# Reshaping a nanobody against EsaC

The target is the protein EsaC from Staphylococcus aureus.

Target sequence: MEVRSGYLRKAEQYNRLEFNLSIALDDVESTAKDVQTAKSSANKDSVSVKGKAPNTLYIEKRNLMKQKLEMLGEDIDKNKESLQKAKGIAGEKASEYFNKAMN

Starting nanobody (both chains are numbered sequentially, not by an antibody scheme): QVKLQQSGGGLVQPGGSLRLSCAASESIFGFSIMGWYRQAPGNQRELVATIFSSGTTIYADSVKGRFTISRDNAKNTVYLQMNNLEPGDTAVYYCNLLRFPRGEGFYEYWGQGTQVTVSS

Predicted starting complex, target first:
């Protein structure tokens, strides 16, 4: 088996990884949009309580939901950053091995 | 067998632009390496540009900033946009496809060649 063939195989393996990470990144970005939509909906005052001020328990439950959505958004952002870094490394490795095959 | 059908090319004045196309007859679900090579009379075939299915690109130093490779996976087509052409770009341009089936090895396919001539 030629050294060129081995390097081309590695280049394609990292190319496949980079491609699959880009798909995962698109999915994470779609999820981030859904969370932003949910946060926007949670911020709207859409419920009228007839004849009563909202009680403390109702307000606390709504505030807890908003807090959970914010924490989820932060976790999604961390995952996005990790995927972007991994995708970049995979692209660099694919190029590195392809260039080795050309020598 | 995969066939690569090239189009574009021709005669252009220095400073002009051309766009080459290369359409593959089969898809491999986007896992391939495609590229452009060129060969002037009396010279070895040399790499011009490569694009991975991921979109990552590699360019020869002599064409960086002037040539752009792109890929449309849905059409199984790779393009080479050549701007600010110089007489030294005169060559037959060949499209290349590397396919990697599951398991070991790879298959290499070449297009028929397209003449690009840059002359005043």
């Amino acid at each position: 088996m030629e050294v060129r063939s081995g390097y081309l195989r590695k280049a394609e393996q990292y190319n496949r990884l980079e491609f699959n990470l880009s798909i995962a990144l698109d999915d994470v970005e779609s999820t981030a949009k859904d969370v932003q939509t949910a946060k926007s909906s949670a911020n709207k005052d859409s419920v009228s309580v007839k004849g009563k001020a909202p009680n403390t328990l109702y307000i606390e439950k709504r505030n807890l939901m908003k807090q959970k959505l914010e924490m989820l958004g932060e976790d999604i952002d961390k995952n996005k950053e990790s995927l972007q870094k991994a995708k970049g490394i995979a692209g660099e490795k694919a190029s590195e091995y392809f260039n080795k095959a050309m020598n | 067998q995969v066939k690569l059908q090239q189009s574009g090319g021709g005669l252009v004045q220095p400073g002009g632009s051309l766009r080459l196309s290369c359409a593959a007859s089969e898809s491999i679900f986007g896992f391939s390496i495609m590229g452009w090579y060129r060969q002037a009379p009396g010279n070895q075939r040399e790499l011009v540009a490569t694009i991975f299915s991921s979109g990552t690109t590699i360019y020869a130093d002599s064409v960086k900033g002037r040539f752009t490779i792109s890929r449309d996976n849905a059409k199984n087509t790779v393009y080479l946009q050549m701007n600010n052409l110089e007489p030294g770009d005169t060559a037959v341009y060949y499209c290349n496809l590397l396919r990697f089936p599951r398991g070991e090895g790879f298959y290499e396919y070449w297009g028929q060649g397209t003449q690009v001539t840059v002359s005043s």

Every structure here is a prediction, and every statement about binding is inferred from those structures without any measurement.

Q: What does Phe52Val + Gly105Ala + Phe106Val do to the starting nanobody? In CDR2, Phe52 rests against the target's Asn15, Ala94, Ser95 and Phe98. In CDR3, the Gly105 backbone hydrogen-bonds to target Arg9, and Phe106 touches target Ser5 and Leu8.

A: Predicted affinity rises, and this becomes the working design. The nanobody shifts: Val52 meets target Glu18, Ala105 has no lasting contact, and Val106 keeps Leu8. Binder Ile33, Tyr37 and Leu47 gain contacts with target Asn15, Phe98 and Asn99 respectively, while binder Ser54 loses its bonds to Asn15. The new seating may explain the gain, but no single swap can be credited.

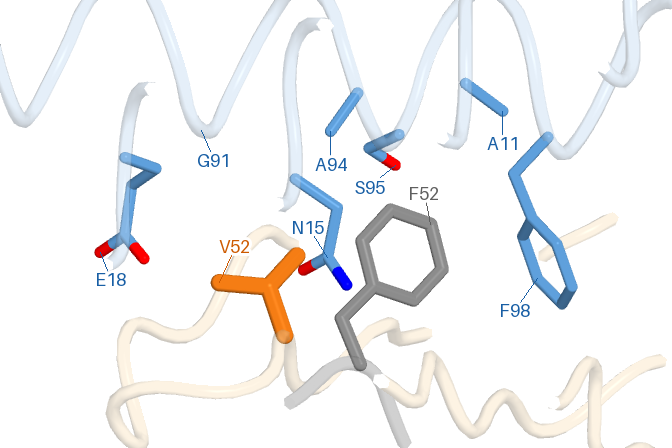
Phe52Val, with the old side chain in gray, the new one in orange, and target residues including Asn15, Glu18 and Phe98 in blue. In every panel, a dashed line is a polar contact in that particular model; the text counts only contacts that most of the models share.

Q: How does Phe31Gln + Gly35Trp + Thr50Asn compare? In CDR1, Phe31 lies against target Arg16 and Phe19, and Gly35 grazes target Phe98. Thr50, in CDR2, hydrogen-bonds to target Ser95 and touches Phe98.

A: This variant is far less likely to bind, by the model, which finds no reliable placement for it. Losing an aromatic contact or forcing tryptophan in beside Phe98 could each be costly, but the swaps cannot be separated.

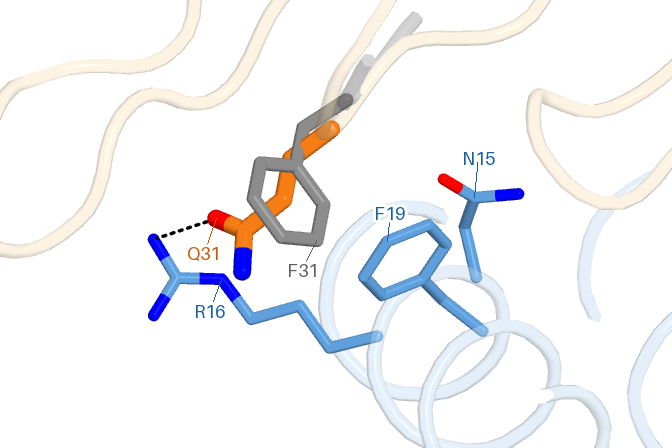
Phe31Gln beside target Asn15, Arg16 and Phe19.

Q: What about Phe31Leu + Gly35Ser + Thr50Pro, at the same sites facing target Arg16, Phe19, Ser95 and Phe98?

A: It ranks far worse, with no dependable pose. Leucine stays hydrophobic but lacks a flat ring, and proline removes the hydroxyl available to Ser95 and may distort the binder's strand. Any of the three swaps might be responsible.

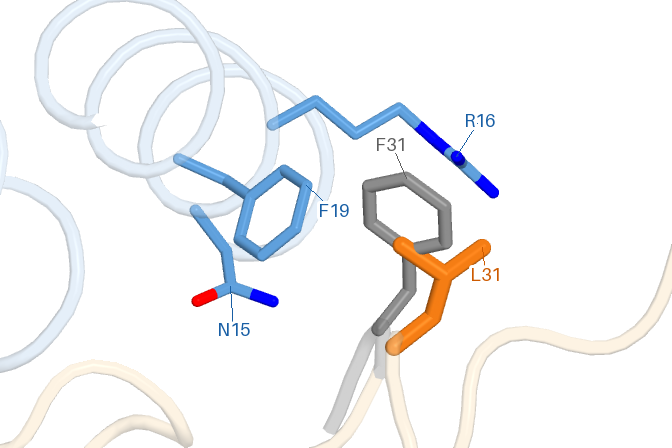
Phe31Leu laid onto the earlier design's pose, near target Asn15, Arg16 and Phe19.

Q: What happens with Val52Leu alone, where the valine leans on target Glu18?

A: Predicted affinity falls sharply, and the complex becomes uncertain. Leucine branches farther from the backbone and may fit this seating poorly. Size alone is an incomplete explanation, since the larger phenylalanine fits the starting pose.

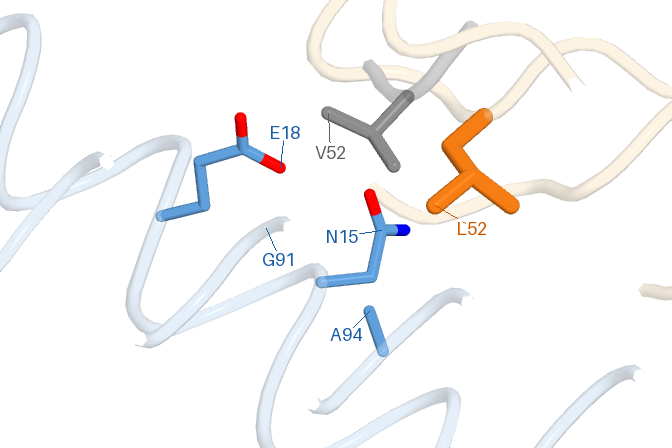
Val52Leu among target Asn15, Glu18, Gly91 and Ala94.

Q: How does Phe100Lys fare? This CDR3 phenylalanine covers target Ala11 and Glu12, and its backbone hydrogen-bonds to target Arg16.

A: The swap is predicted to diminish binding greatly, leaving no credible pose. Although Glu12 offers an opposite charge, lysine probably cannot replace the ring's broad contact with the helix, and Arg16 may repel it.

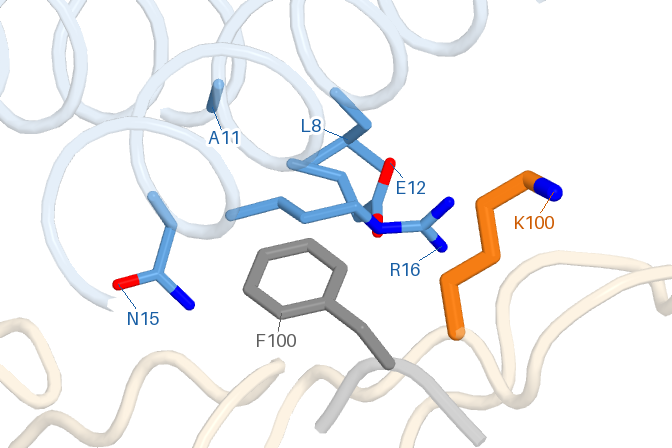
Phe100Lys near target Ala11, Glu12 and Arg16.

Q: What follows from Ile33Glu + Ser54Ile + Val106Thr? Ile33 touches target Ala11, Asn15 and Phe98. Ser54 hydrogen-bonds to target Glu18 and contacts Phe19, while Val106 sits on target Leu8.

A: Predicted affinity is much lower, and the model cannot settle on a placement. The swaps put a charge in a largely hydrophobic spot, remove a hydroxyl beside Glu18 and add polarity against Leu8. Their separate costs are unknown.

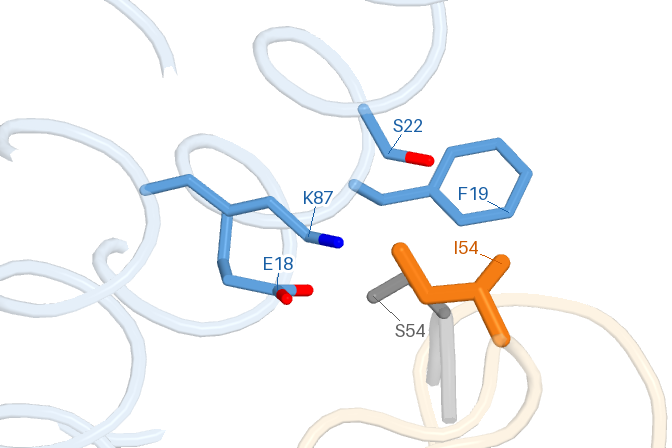
Ser54Ile laid onto the earlier design's pose, near target Glu18, Phe19, Ser22 and Lys87.

Q: Where does Val52Gly + Ser53Thr + Arg102Asp lead? Val52 touches target Glu18, Ser53 bonds to target Asn15 through backbone and side chain, and binder Arg102 sits near the similarly charged target Arg16.

A: The variant ranks far worse and has no trustworthy pose. Reversing the charge looks sensible on electrostatic grounds, but any benefit may be swamped by disturbing the CDR2 loop. This trial cannot judge the aspartate alone.

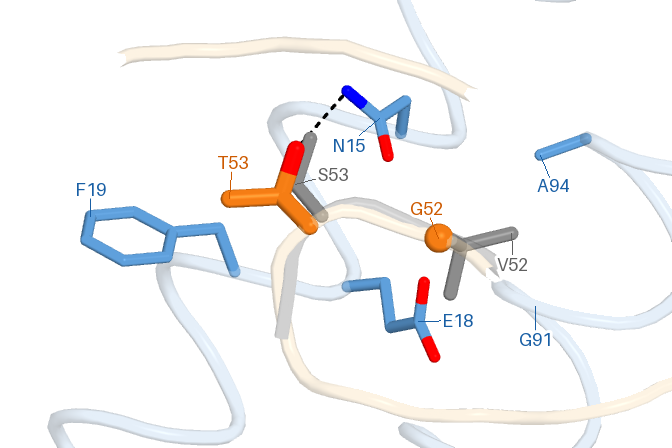
Ser53Thr and Val52Gly beside target Asn15, Glu18 and Ala94.

Q: What is the effect of Leu98Ile? This CDR3 leucine nestles among the target's Leu8, Phe98 and Met102.

A: Predicted affinity drops steeply, and no convincing complex emerges. The two residues have the same size and similar hydrophobicity, so shape is the likely cause: isoleucine branches next to the backbone and may not fit among all three partners.

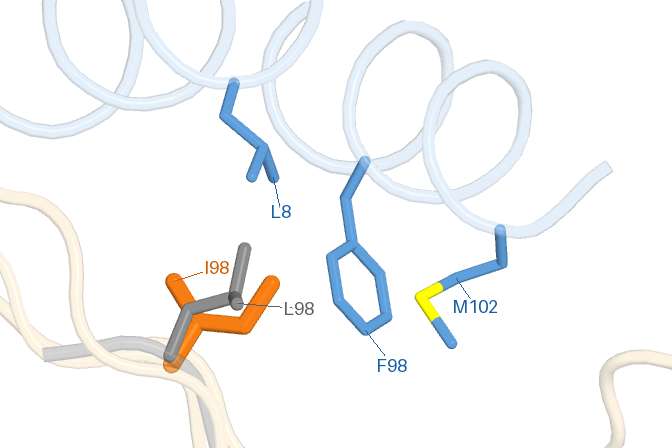
Leu98Ile with target Leu8, Phe98 and Met102.

Q: What does Phe100Met do where the ring lies over target Ala11 and Glu12 and the backbone bonds to Arg16?

A: It is less likely to bind, by the model, though the loss is smaller than with lysine. Met100 touches Glu12 and Asn15 and keeps the backbone bond, but gives up Ala11. A flexible, uncharged chain seems to be only a partial substitute for the ring.

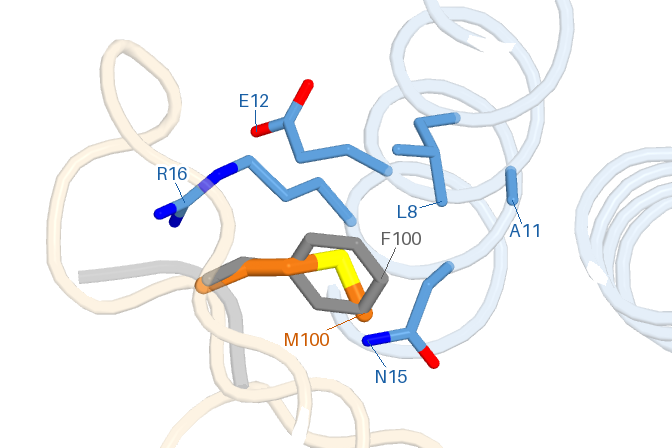
Phe100Met near target Ala11, Glu12, Asn15 and Arg16.

Q: And Gly35Ser + Ile58Val + Phe100Leu? Gly35 skims target Phe98, Ile58 in CDR2 rests on target Gly91 and Ser95, and Phe100 covers target Ala11 and Glu12.

A: This combination is predicted to diminish binding severely, with no reliable pose. The result fits a preference for the ring at position 100, but shortening Ile58 or crowding position 35 could also contribute.

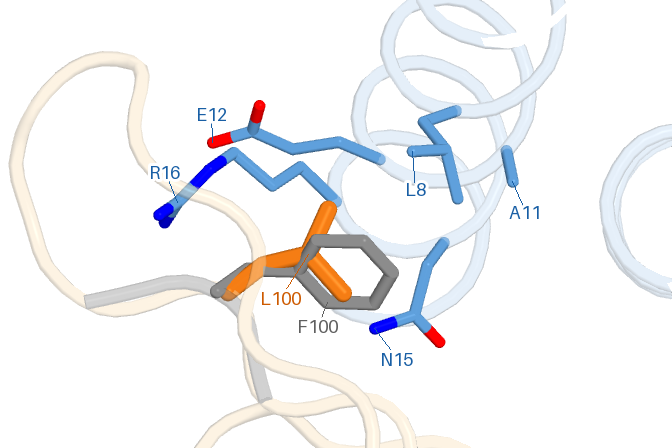
Phe100Leu laid onto the earlier design's pose, near target Ala11, Glu12 and Arg16.

Q: What comes of Val106Phe, which restores the starting residue where valine touches only target Leu8?

A: It is predicted to boost binding and joins the working design. Phe106 reaches both Leu8 and target Glu12, and this wider coverage apparently outweighs the loss of binder Thr50's contact with target Phe98 and Val52's with Glu18. The first trial's gain therefore probably comes from Phe52Val, Gly105Ala or both.

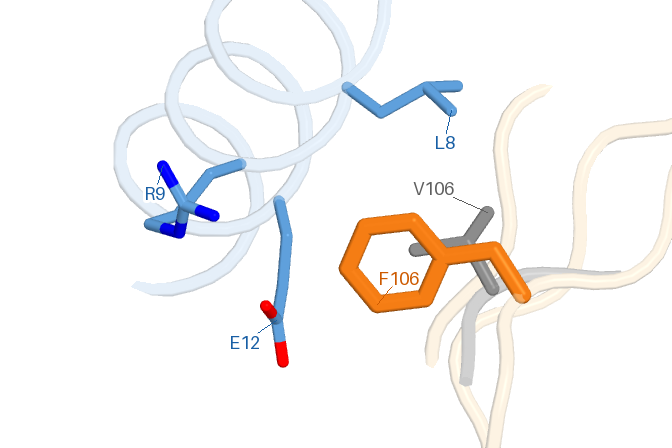
Val106Phe beside target Leu8, Arg9 and Glu12.

Q: How does Val52Leu behave in this background, where the valine only brushes target Asn15, Glu18 and Ala94?

A: Once more it ranks far worse, without a dependable placement. Light contact evidently need not mean room for a longer side chain. Valine may matter for the shape of CDR2, though the contacts do not establish this.

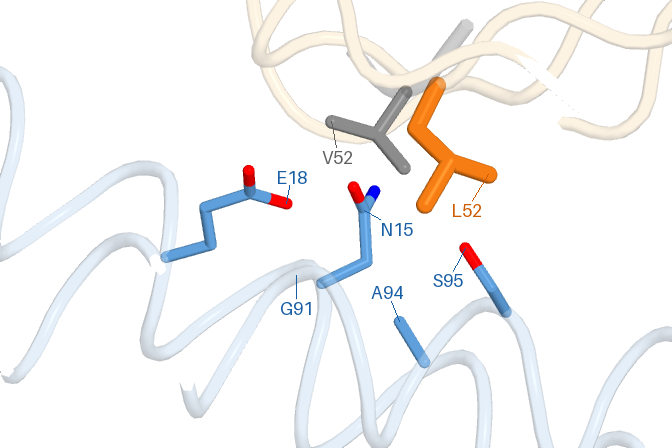
Val52Leu near target Asn15, Glu18, Ala94 and Ser95.

Q: What changes with Asn96Met? This asparagine, at the base of CDR3, presses on the target's Phe98 and Met102.

A: Predicted affinity is lower. Met96 touches the same pair, and binder Val52 and Ser54 gain contacts with target Glu18, as does Ile58 with Glu92. Methionine suits these neighbors chemically, so its extra length may be the problem, and the added contacts do not compensate.

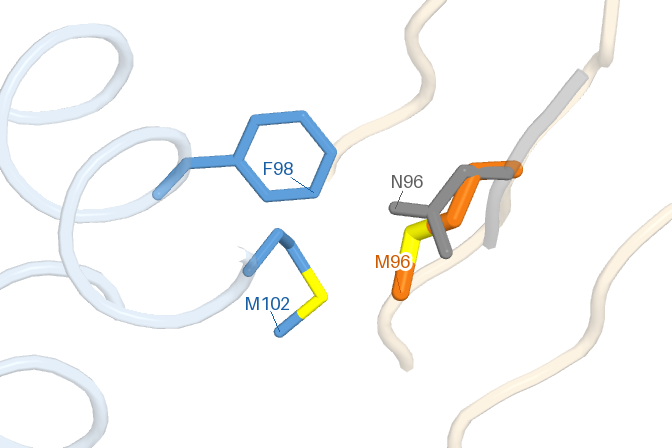
Asn96Met facing target Phe98 and Met102.

Q: And Asn96Gly, which removes the side chain lying against target Phe98 and Met102?

A: The variant is more likely to bind, by the model, and becomes the working design. Gly96 hardly reaches either residue, while binder Phe31 gains a contact with target Asn15. Together with the methionine result, this suggests that leaving room here lets the surrounding surfaces fit better.

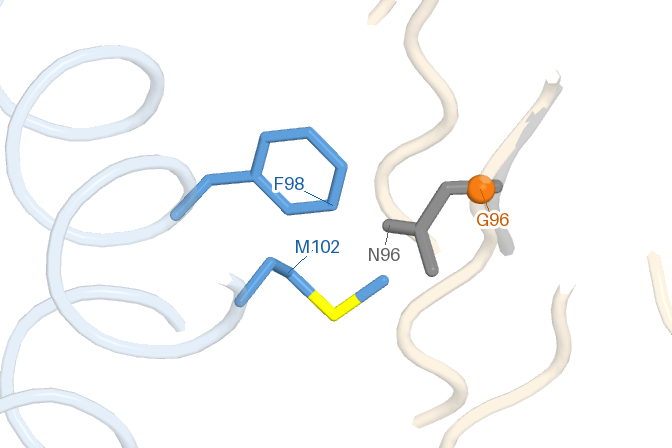
Asn96Gly facing target Phe98 and Met102.

Q: What is the result of Ser32Tyr, at a CDR1 serine that makes only glancing contact with target Asn15?

A: Predicted affinity falls a long way, and the placement becomes unreliable. So slight a contact does not explain the loss. The bulky ring might disturb the loop that positions binder Phe31 and Ile33.

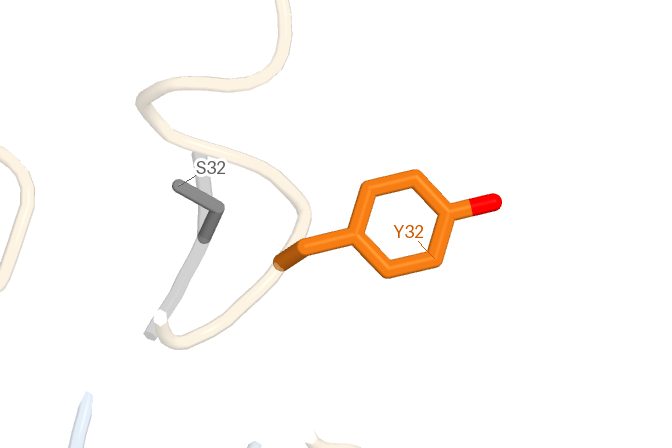
Ser32Tyr laid onto the earlier design's pose, with no target residue close enough to be drawn.

Q: How does Thr56Ser compare, given that this CDR2 threonine hydrogen-bonds to target Glu18 and Lys87?

A: It ranks about the same, and the working design keeps threonine. Ser56 makes both bonds, and binder Phe106 picks up target Arg9. The hydroxyl appears to do the work, with the methyl group adding little.

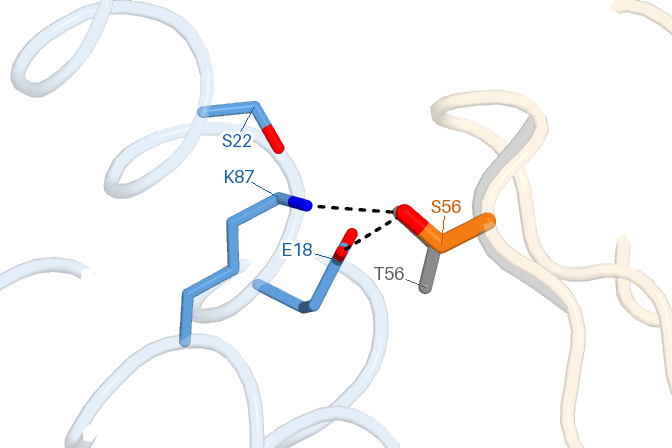
Thr56Ser near target Glu18, Ser22 and Lys87.

Q: What about Ser53Gly, where both the serine's backbone and its hydroxyl bond to target Asn15?

A: Predicted affinity is essentially unchanged, so serine stays. Gly53 retains the backbone bond. Binder Thr50 regains target Phe98, and Val52 and Ser54 add contacts with Glu18, while Phe31 loses Asn15 and Arg16 and Thr56 loses Lys87. These changes may cancel, and the hydroxyl at position 53 seems dispensable.

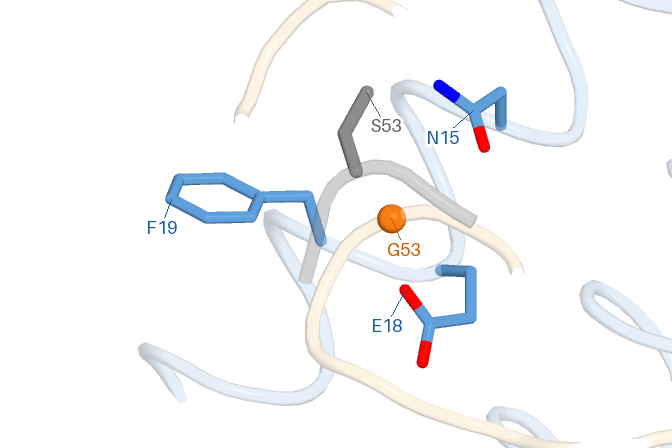
Ser53Gly beside target Asn15, Glu18 and Phe19.

Q: Which design comes out best overall?

A: It is the working design carrying Phe52Val + Asn96Gly + Gly105Ala, with position 106 back at phenylalanine. It ranks far better than the start, and its interface is predicted with confidence.

Final nanobody: QVKLQQSGGGLVQPGGSLRLSCAASESIFGFSIMGWYRQAPGNQRELVATIVSSGTTIYADSVKGRFTISRDNAKNTVYLQMNNLEPGDTAVYYCGLLRFPRGEAFYEYWGQGTQVTVSS

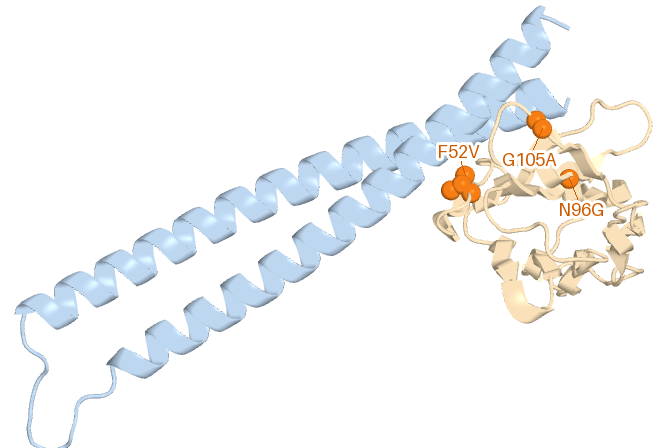
The whole final complex, with the target in pale blue, the binder in pale orange and the side chains that differ from the start as orange spheres.

Q: What does this target want from a binder?

A: The predictions favor well-fitted hydrophobic side chains over the helical patch formed by target Leu8, Phe98 and Met102. Binder Leu98 touches all three, with Ile33 and the framework residues Tyr37, Leu47 and Trp110 around it. Along the target's first helix, single swaps favor phenylalanine at binder positions 100 and 106, covering Leu8, Ala11, Glu12 and Asn15. Phe31 continues this coverage to Arg16 and Phe19, though it is never tested alone.

Polar groups line the edges of the modelled interface. The backbone of binder residue 53 bonds to target Asn15, Ser54 to Glu18, and Thr50 to Ser95, while either serine or threonine at position 56 serves Glu18 and Lys87. Binder Glu108 pairs with target Arg4, and binder Arg45 bonds to target Met102 and Asn103, although neither binder residue is varied.

Elsewhere on the binder, the predictions favor compact residues: glycine at 96, valine over leucine at 52, and serine over tyrosine at 32. They argue against methionine at 96, isoleucine at 98, and lysine or methionine at 100. Fit appears to count for more than added contact, and even a conservative hydrophobic swap can sharply lower predicted affinity.